The most distinctive residue of this site is a histidine on the target, one that follows a pair of isoleucines in a strand and offers a polar, aromatic surface in the middle of greasy surroundings. The target is a LytTR family DNA-binding domain-containing protein from Bacteroidota, a family best known from bacterial transcription regulators. The binder is a minibinder of 82 residues. All structures and outcomes here are computed, not measured, and real binding may differ.

Target sequence: MSTFIYYAFTIAHLVLKDGEQIRVGLTMDELEEKLDPDDFFRVNRQHIIHVGSINSIQQYSSNKLRVVLKREPGREVVVSREKVPLFKQWLDK

Starting binder sequence: QNLLGISRRALERKIRRAAAKAKPVSSSELHSSASKITRLTRLEKKNKKKRKKRRRRRELIINLIVKLVRYNLDSYFRASSQ

The histidine is H50. Around it the target shows L14, L16 and F40, with M28, L31 and L35 forming a greasy pocket close by. Charged residues lie further out: D36 and D39 on one side, R71, E72 and R75 on another. The binder brings three helices and a strand near its end. In that strand, Y76, R78 and S80 make backbone-to-backbone H-bonds with the target's V15, H13 and I11, while F77 and A79 do the same with I48 and Q46. The side chain of F77 fills the greasy pocket. This starting binder is the first working design.

The first variant carries two substitutions, L11→H in helix 1 and V69→S in helix 3. It ranks far worse, and the working design stays as it is. In the working design, L11 packs on the target's I54, and V69 packs on F40 and H50. The new side chains have no reliably predicted placement, so their contacts cannot be described. Both substitutions put a polar group where a greasy one sat, which probably costs packing, but the two losses cannot be separated.

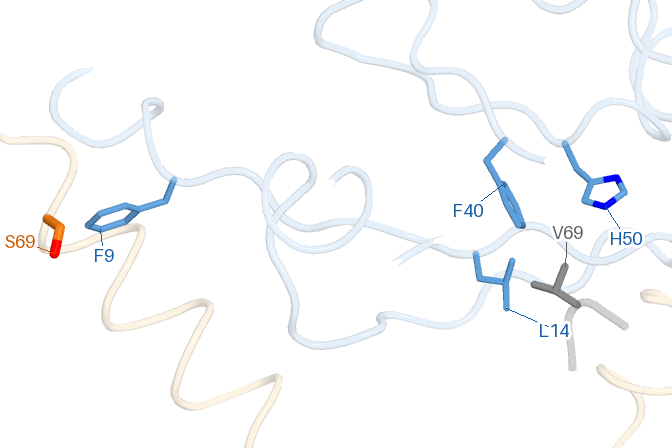
Close-up of V69→S, the variant laid onto the earlier design's pose, with the old side chain gray, the new one orange and the target's F9, L14, F40 and H50 blue. Dashes in these pictures mark polar contacts in a single prediction; the text goes by what most predictions agree on, which may be fewer bonds.

Next come R17→H in helix 1 and R78→Y in the strand. Predicted binding is unchanged, and neither substitution is carried forward. R17 only grazes the target's K93, and H17 has no steady contact. R78 packs on H13 and V15, H-bonds to Q21 and sits near the like charge of R75. Y78 keeps the H-bond to Q21 and the backbone pairing with H13, and spreads its packing to Q21, H47 and R75. The wider contact brings no predicted gain.

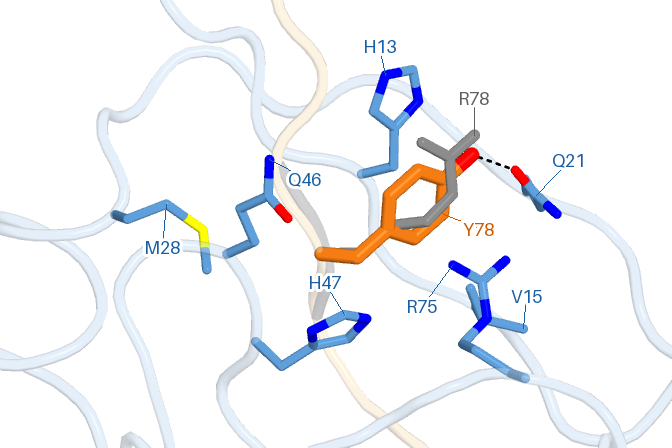
Close-up of R78→Y with the target's H13, V15, Q21, M28, Q46, H47 and R75.

The following variant combines L4→G and N72→Q, both in loops, with T41→S in helix 2. It ranks worse, and the working design is kept. L4 packs on the target's I57, Q58 and Q59, T41 packs on V24 and G25 and H-bonds to the backbone of R23 and G25, and N72 packs on L16. None of the three replacements is placed with confidence. Glycine has no side chain to pack with, so the loss of L4 may contribute, though nothing here isolates it.

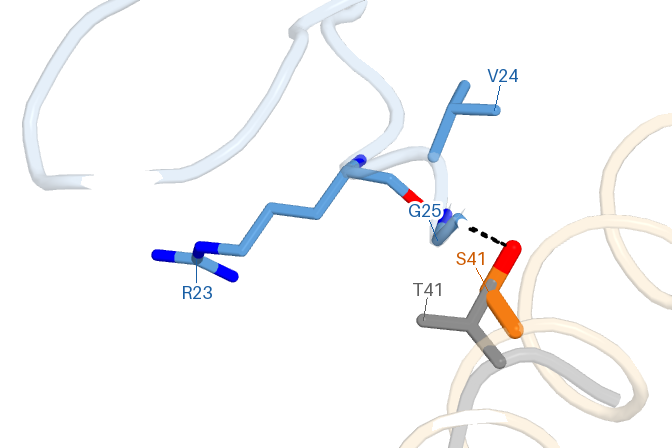
Close-up of T41→S with the target's R23, V24 and G25.

K14→R in helix 1 and L73→P in the loop before the strand are tried together. Predicted affinity decreases, so both are dropped. K14 H-bonds to the backbone of the target's D38 and W90 and packs on V51, W90 and L91. R14 keeps those H-bonds but packs on K93 instead. L73 packs on H50 and makes a backbone H-bond to it; P73 keeps the H-bond and loses the packing. Moving a positive side chain against K93 is probably unfavorable, but the change at 73 may matter as much.

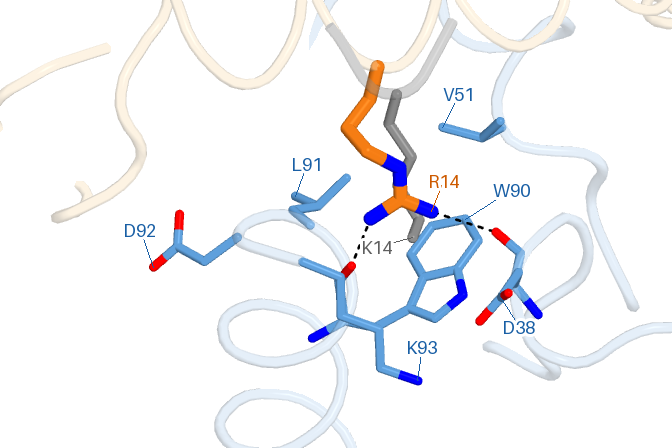
Close-up of K14→R with the target's D38, V51, W90, L91, D92 and K93.

I37→M in helix 2, S75→I in the loop and a second use of R78→Y make up the next variant. It ranks about the same as the working design, which stays. M37 packs on the target's I22 and V24, just as I37 does. S75 touches only L16, whereas I75 packs on L14, L16, F40 and H50 and gains a backbone-to-backbone H-bond with H50. Y78 again makes broad contacts. Elsewhere, I65 loses its packing on V24. The contacts don't explain why the fuller interface at 75 goes unrewarded.

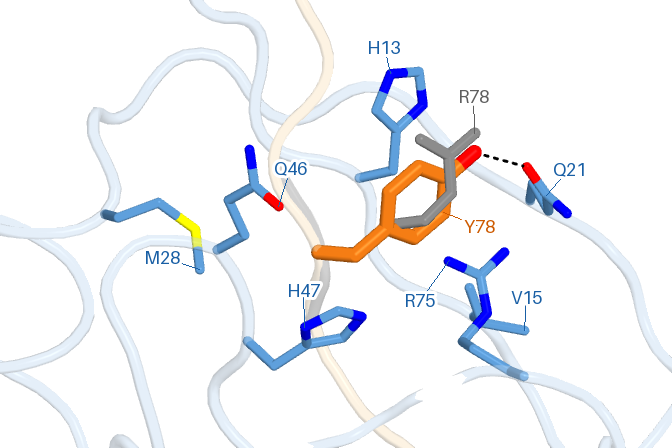
Close-up of R78→Y with the target's H13, V15, Q21, M28, Q46, H47 and R75.

Two helix 3 substitutions follow, L68→I and R70→S. Predicted binding is improved, and both join the working design. Yet the contacts hardly differ: I68 packs on the target's L14 as L68 does, and position 70 has no steady target contact before or after. The interface doesn't explain the gain.

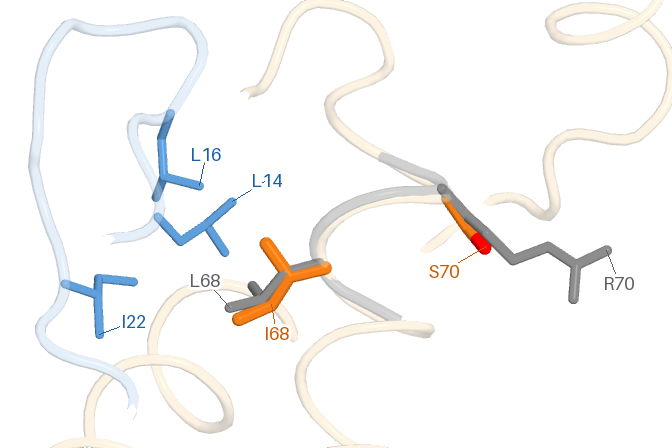
Close-up of L68→I and R70→S with the target's L14, L16 and I22.

I65→F in helix 3 is then paired with R78→V in the strand. The modelled interaction gets stronger, and both are carried forward. I65 packs on the target's V24; F65 reaches L14 as well. V78 gives up the H-bond to Q21 and the packing on H13 and V15, packs on H47 and keeps its backbone pairing with H13. Helix 2 also resettles, with H31 now H-bonding to E20. Removing the like charge near R75 is not enough of an explanation, since tyrosine at 78 does that too without a predicted gain. The larger, greasy F65 may help, but the pair is not separated.

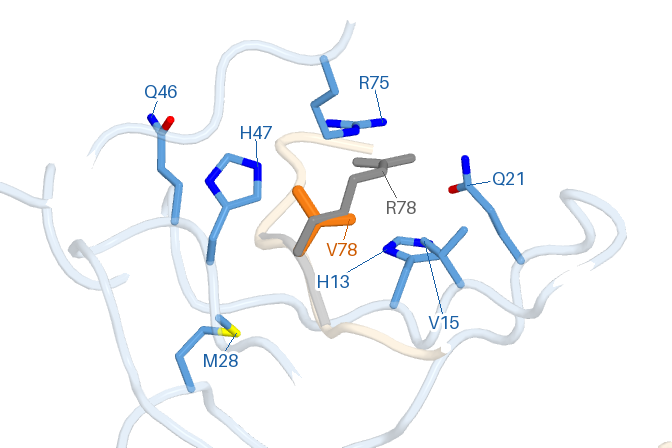
Close-up of R78→V with the target's H13, V15, Q21, M28, Q46, H47 and R75.

The next pair is I62→V in helix 3 and S75→V in the loop. This variant ranks better and becomes the working design. V62 packs on the target's L26 and K34, as I62 does. At 75, serine contributes only its backbone H-bond to H50, while valine keeps that and packs on L14, L16, F40 and H50. A greasy side chain plausibly suits this patch better than a polar one, although isoleucine makes the same contacts in the earlier variant without a predicted gain.

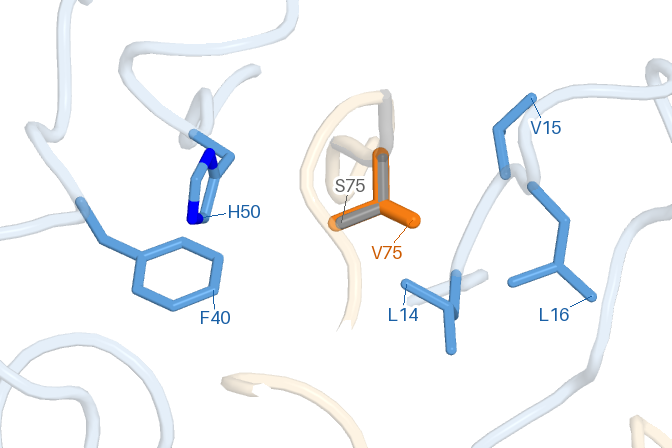
Close-up of S75→V with the target's L14, V15, L16, F40 and H50.

K21→R in helix 1 and A34→Y in helix 2 come together. Predicted binding is reduced, and the working design holds. K21 forms salt bridges with the target's D36 and D39, but R21 keeps only the one with D39. A34 merely brushes I22, R23 and V24, while Y34 packs on I22. Nearby, L30 loses its packing on L16 and I22, and H31 loses its H-bond to E20. The bulk of tyrosine may disturb helix 2, though the lost salt bridge could also count.

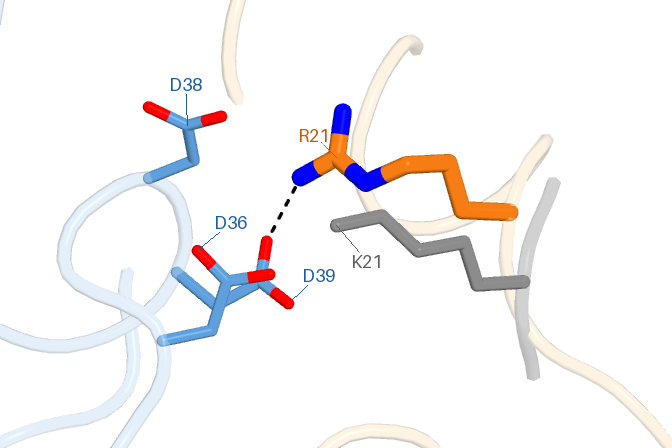
Close-up of K21→R with the target's D36, D38 and D39.

T41→L in helix 2, L73→G in the loop and Y76→F in the strand form the next variant. It ranks worse and is not kept. T41 H-bonds to the backbone of the target's G25, and L41 only packs there. L73 packs on H50 and makes backbone H-bonds to H50 and S53, while G73 hardly meets H50. F76 loses the H-bonds Y76 makes to E72 and R75 but keeps its greasy packing and its pairing with V15. Glycine's missing side chain is one likely cost; the three effects remain tangled.

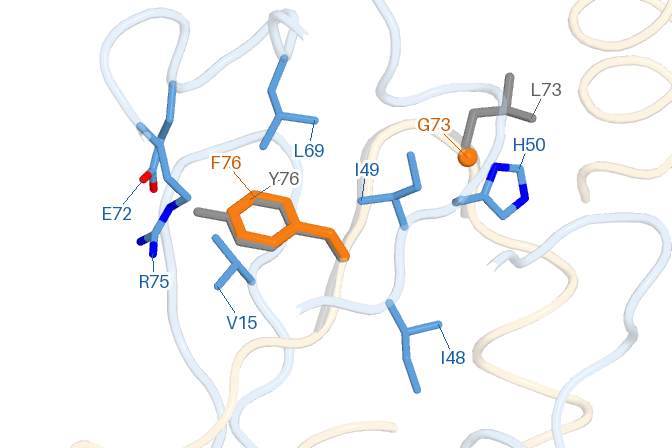
Close-up of Y76→F and L73→G with the target's V15, I48, I49, H50, L69, E72 and R75.

I6→M in the first loop and F77→D in the strand are tried next. Predicted affinity decreases sharply, and the working design is unchanged. M6 still packs on the target's I57 but trades K88 for L91. F77 packs on L14, M28, L31, L35 and F40 and pairs with I48 through its backbone. D77 loses all of this, lying near M1 and K17 instead, and the whole pose shifts. A negative charge is a poor match for a greasy pocket, which is the likeliest reason.

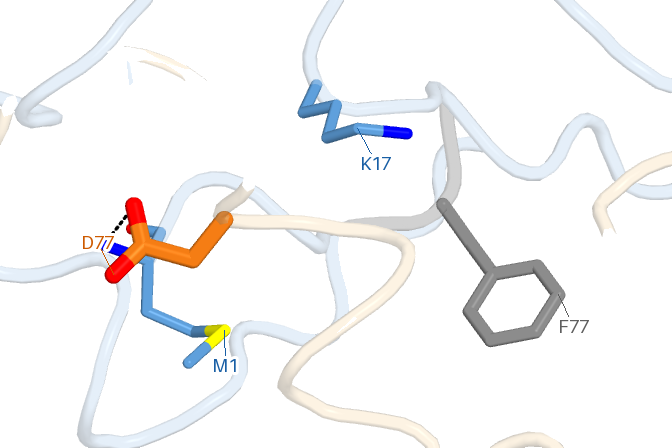
Close-up of F77→D, the old binder laid onto the new pose, with the target's M1 and K17.

L30→I and A34→L, both in helix 2, join V75→F in the loop. This variant ranks far worse and goes no further. I30 barely meets the target's L14, L16 and I22, on which L30 packs. L34 gains packing on I22 and V24. F75 keeps L14 and L16 but loses F40, H50 and the backbone H-bond with H50. T38 and T41 also lose their H-bonds to the backbone of G25. Phenylalanine may simply be too large at 75, but helix 2 changes at the same time.

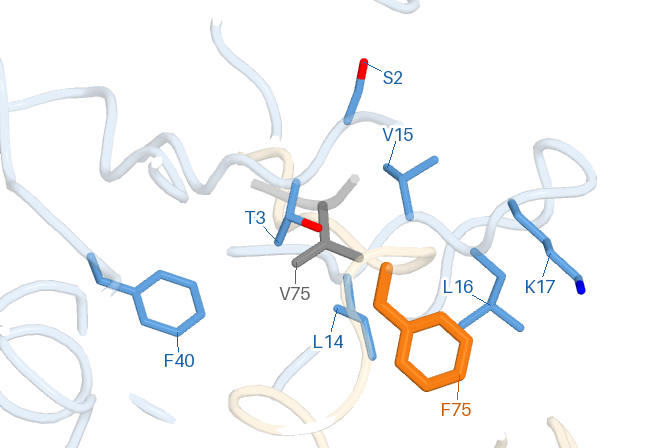
Close-up of V75→F with the target's S2, T3, L14, V15, L16, K17 and F40.

V62→E in helix 3 and L73→F in the loop follow. The variant ranks worse, and the working design stays. E62 keeps V62's packing on the target's L26 and K34 and adds a salt bridge with K34. F73 packs on H50 and G52 but loses the backbone H-bonds to H50 and S53. T38, T41 and R58 all lose H-bonds to the backbone of G25. These losses may outweigh the new salt bridge.

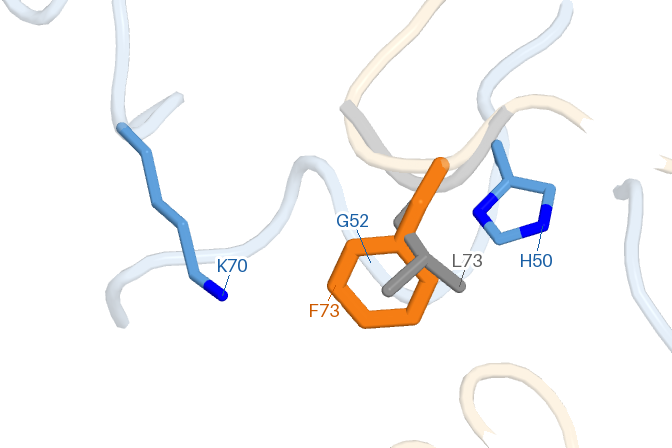
Close-up of L73→F with the target's H50, G52 and K70.

Three substitutions come next: K14→E and K21→L in helix 1, and R42→L in helix 2. Predicted binding is greatly reduced, and none is kept. E14 loses the H-bonds to the backbone of the target's D38 and W90 and barely grazes V51 and K93. L21 has no steady contact, so both salt bridges to D36 and D39 vanish. Position 42 has no steady contact either way. Losing two positive charges beside acidic residues is the likely cost.

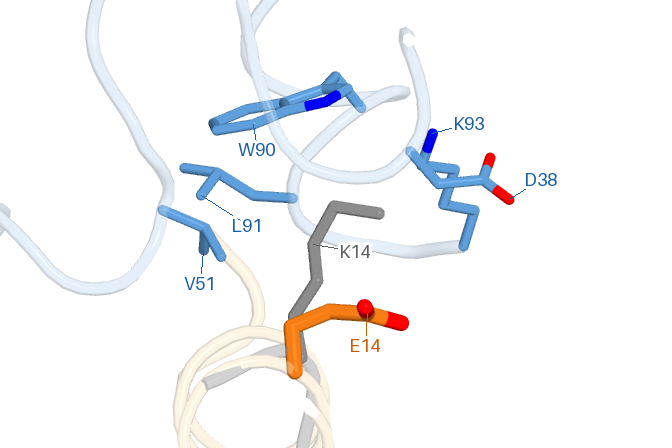
Close-up of K14→E with the target's D38, V51, W90, L91 and K93.

R54→L in helix 3, N72→S in the loop and Y76→F in the strand are combined. Predicted binding is improved, and all three enter the working design. Position 54 has no steady target contact before or after, and S72 keeps N72's backbone H-bond to H50. F76 gives up the H-bonds to the target's E72 and R75 but still packs on V15, H47, I49, L69 and R75. The tyrosine's hydroxyl thus seems dispensable, and Y76→F need not be what hurts the earlier variant that carries it. Which substitution brings the gain is unclear.

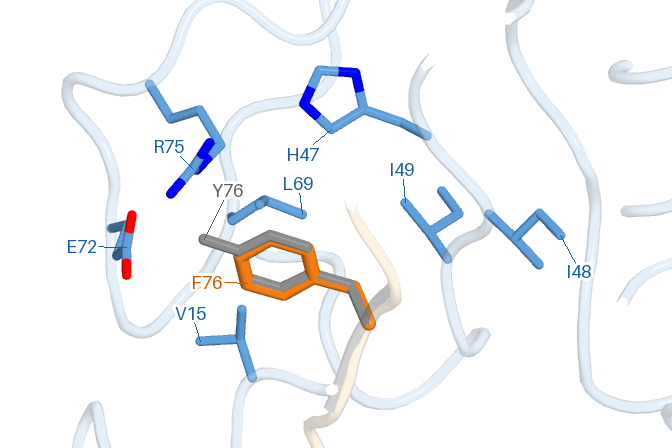
Close-up of Y76→F with the target's V15, H47, I48, I49, L69, E72 and R75.

L4→F and I6→V in the first loop are joined by F76→W in the strand. Predicted binding is unchanged, so the working design remains. F4 packs on the target's Q59 and L65 and keeps its backbone H-bond to K88. V6 packs on I57 and K88, just like I6. W76 drops H47 and I49's neighbor R75 but reaches S53, R71 and E72, keeping V15, I49 and L69. Greasy side chains seem interchangeable here, at least in this combination.

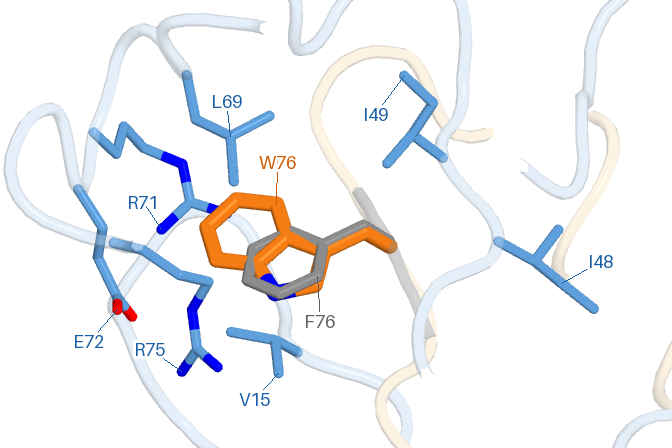
Close-up of F76→W with the target's V15, I48, I49, L69, R71, E72 and R75.

The best design overall is therefore the one completed by R54→L, N72→S and Y76→F. It ranks far better than the start, and its interface is predicted with confidence.

Final binder sequence: QNLLGISRRALERKIRRAAAKAKPVSSSELHSSASKITRLTRLEKKNKKKRKKLRRRRELIVNLFVKIVSYSLDVFFVASSQ

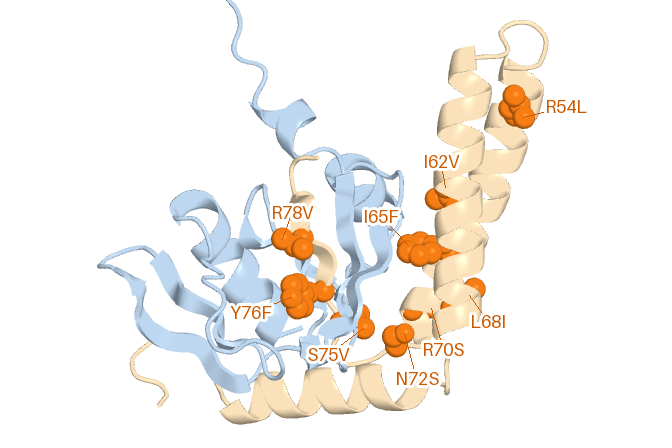
The whole final complex, with the target pale blue, the binder pale orange and the side chains that differ from the start as orange spheres.

What the predictions favor is a binder strand paired with the target's strands and backed by greasy side chains. F77 belongs in the pocket of L14, M28, L31, L35 and F40, and a charge there is to be avoided. Position 76 wants a large aromatic side chain packing around V15, I49 and L69; it can do without a hydroxyl. At 75, a mid-sized greasy residue such as valine suits L14, L16, F40 and H50, while phenylalanine appears only in a much worse variant. Leucine at 73 is best left alone: proline, glycine and phenylalanine all accompany losses, though never as lone substitutions.

On helix 1, lysines at 14 and 21 serve the target's acidic edge and nearby backbone. Arginine is no improvement in either variant tried, and losing the positive charge at both comes with a large drop. On helix 2, a small residue at 34 looks safer than tyrosine or leucine, and T41 is worth keeping, since serine and leucine both appear in worse variants. On helix 3, phenylalanine at 65 and valine at 62 fit the greasy side of the site, but their separate contributions remain unknown.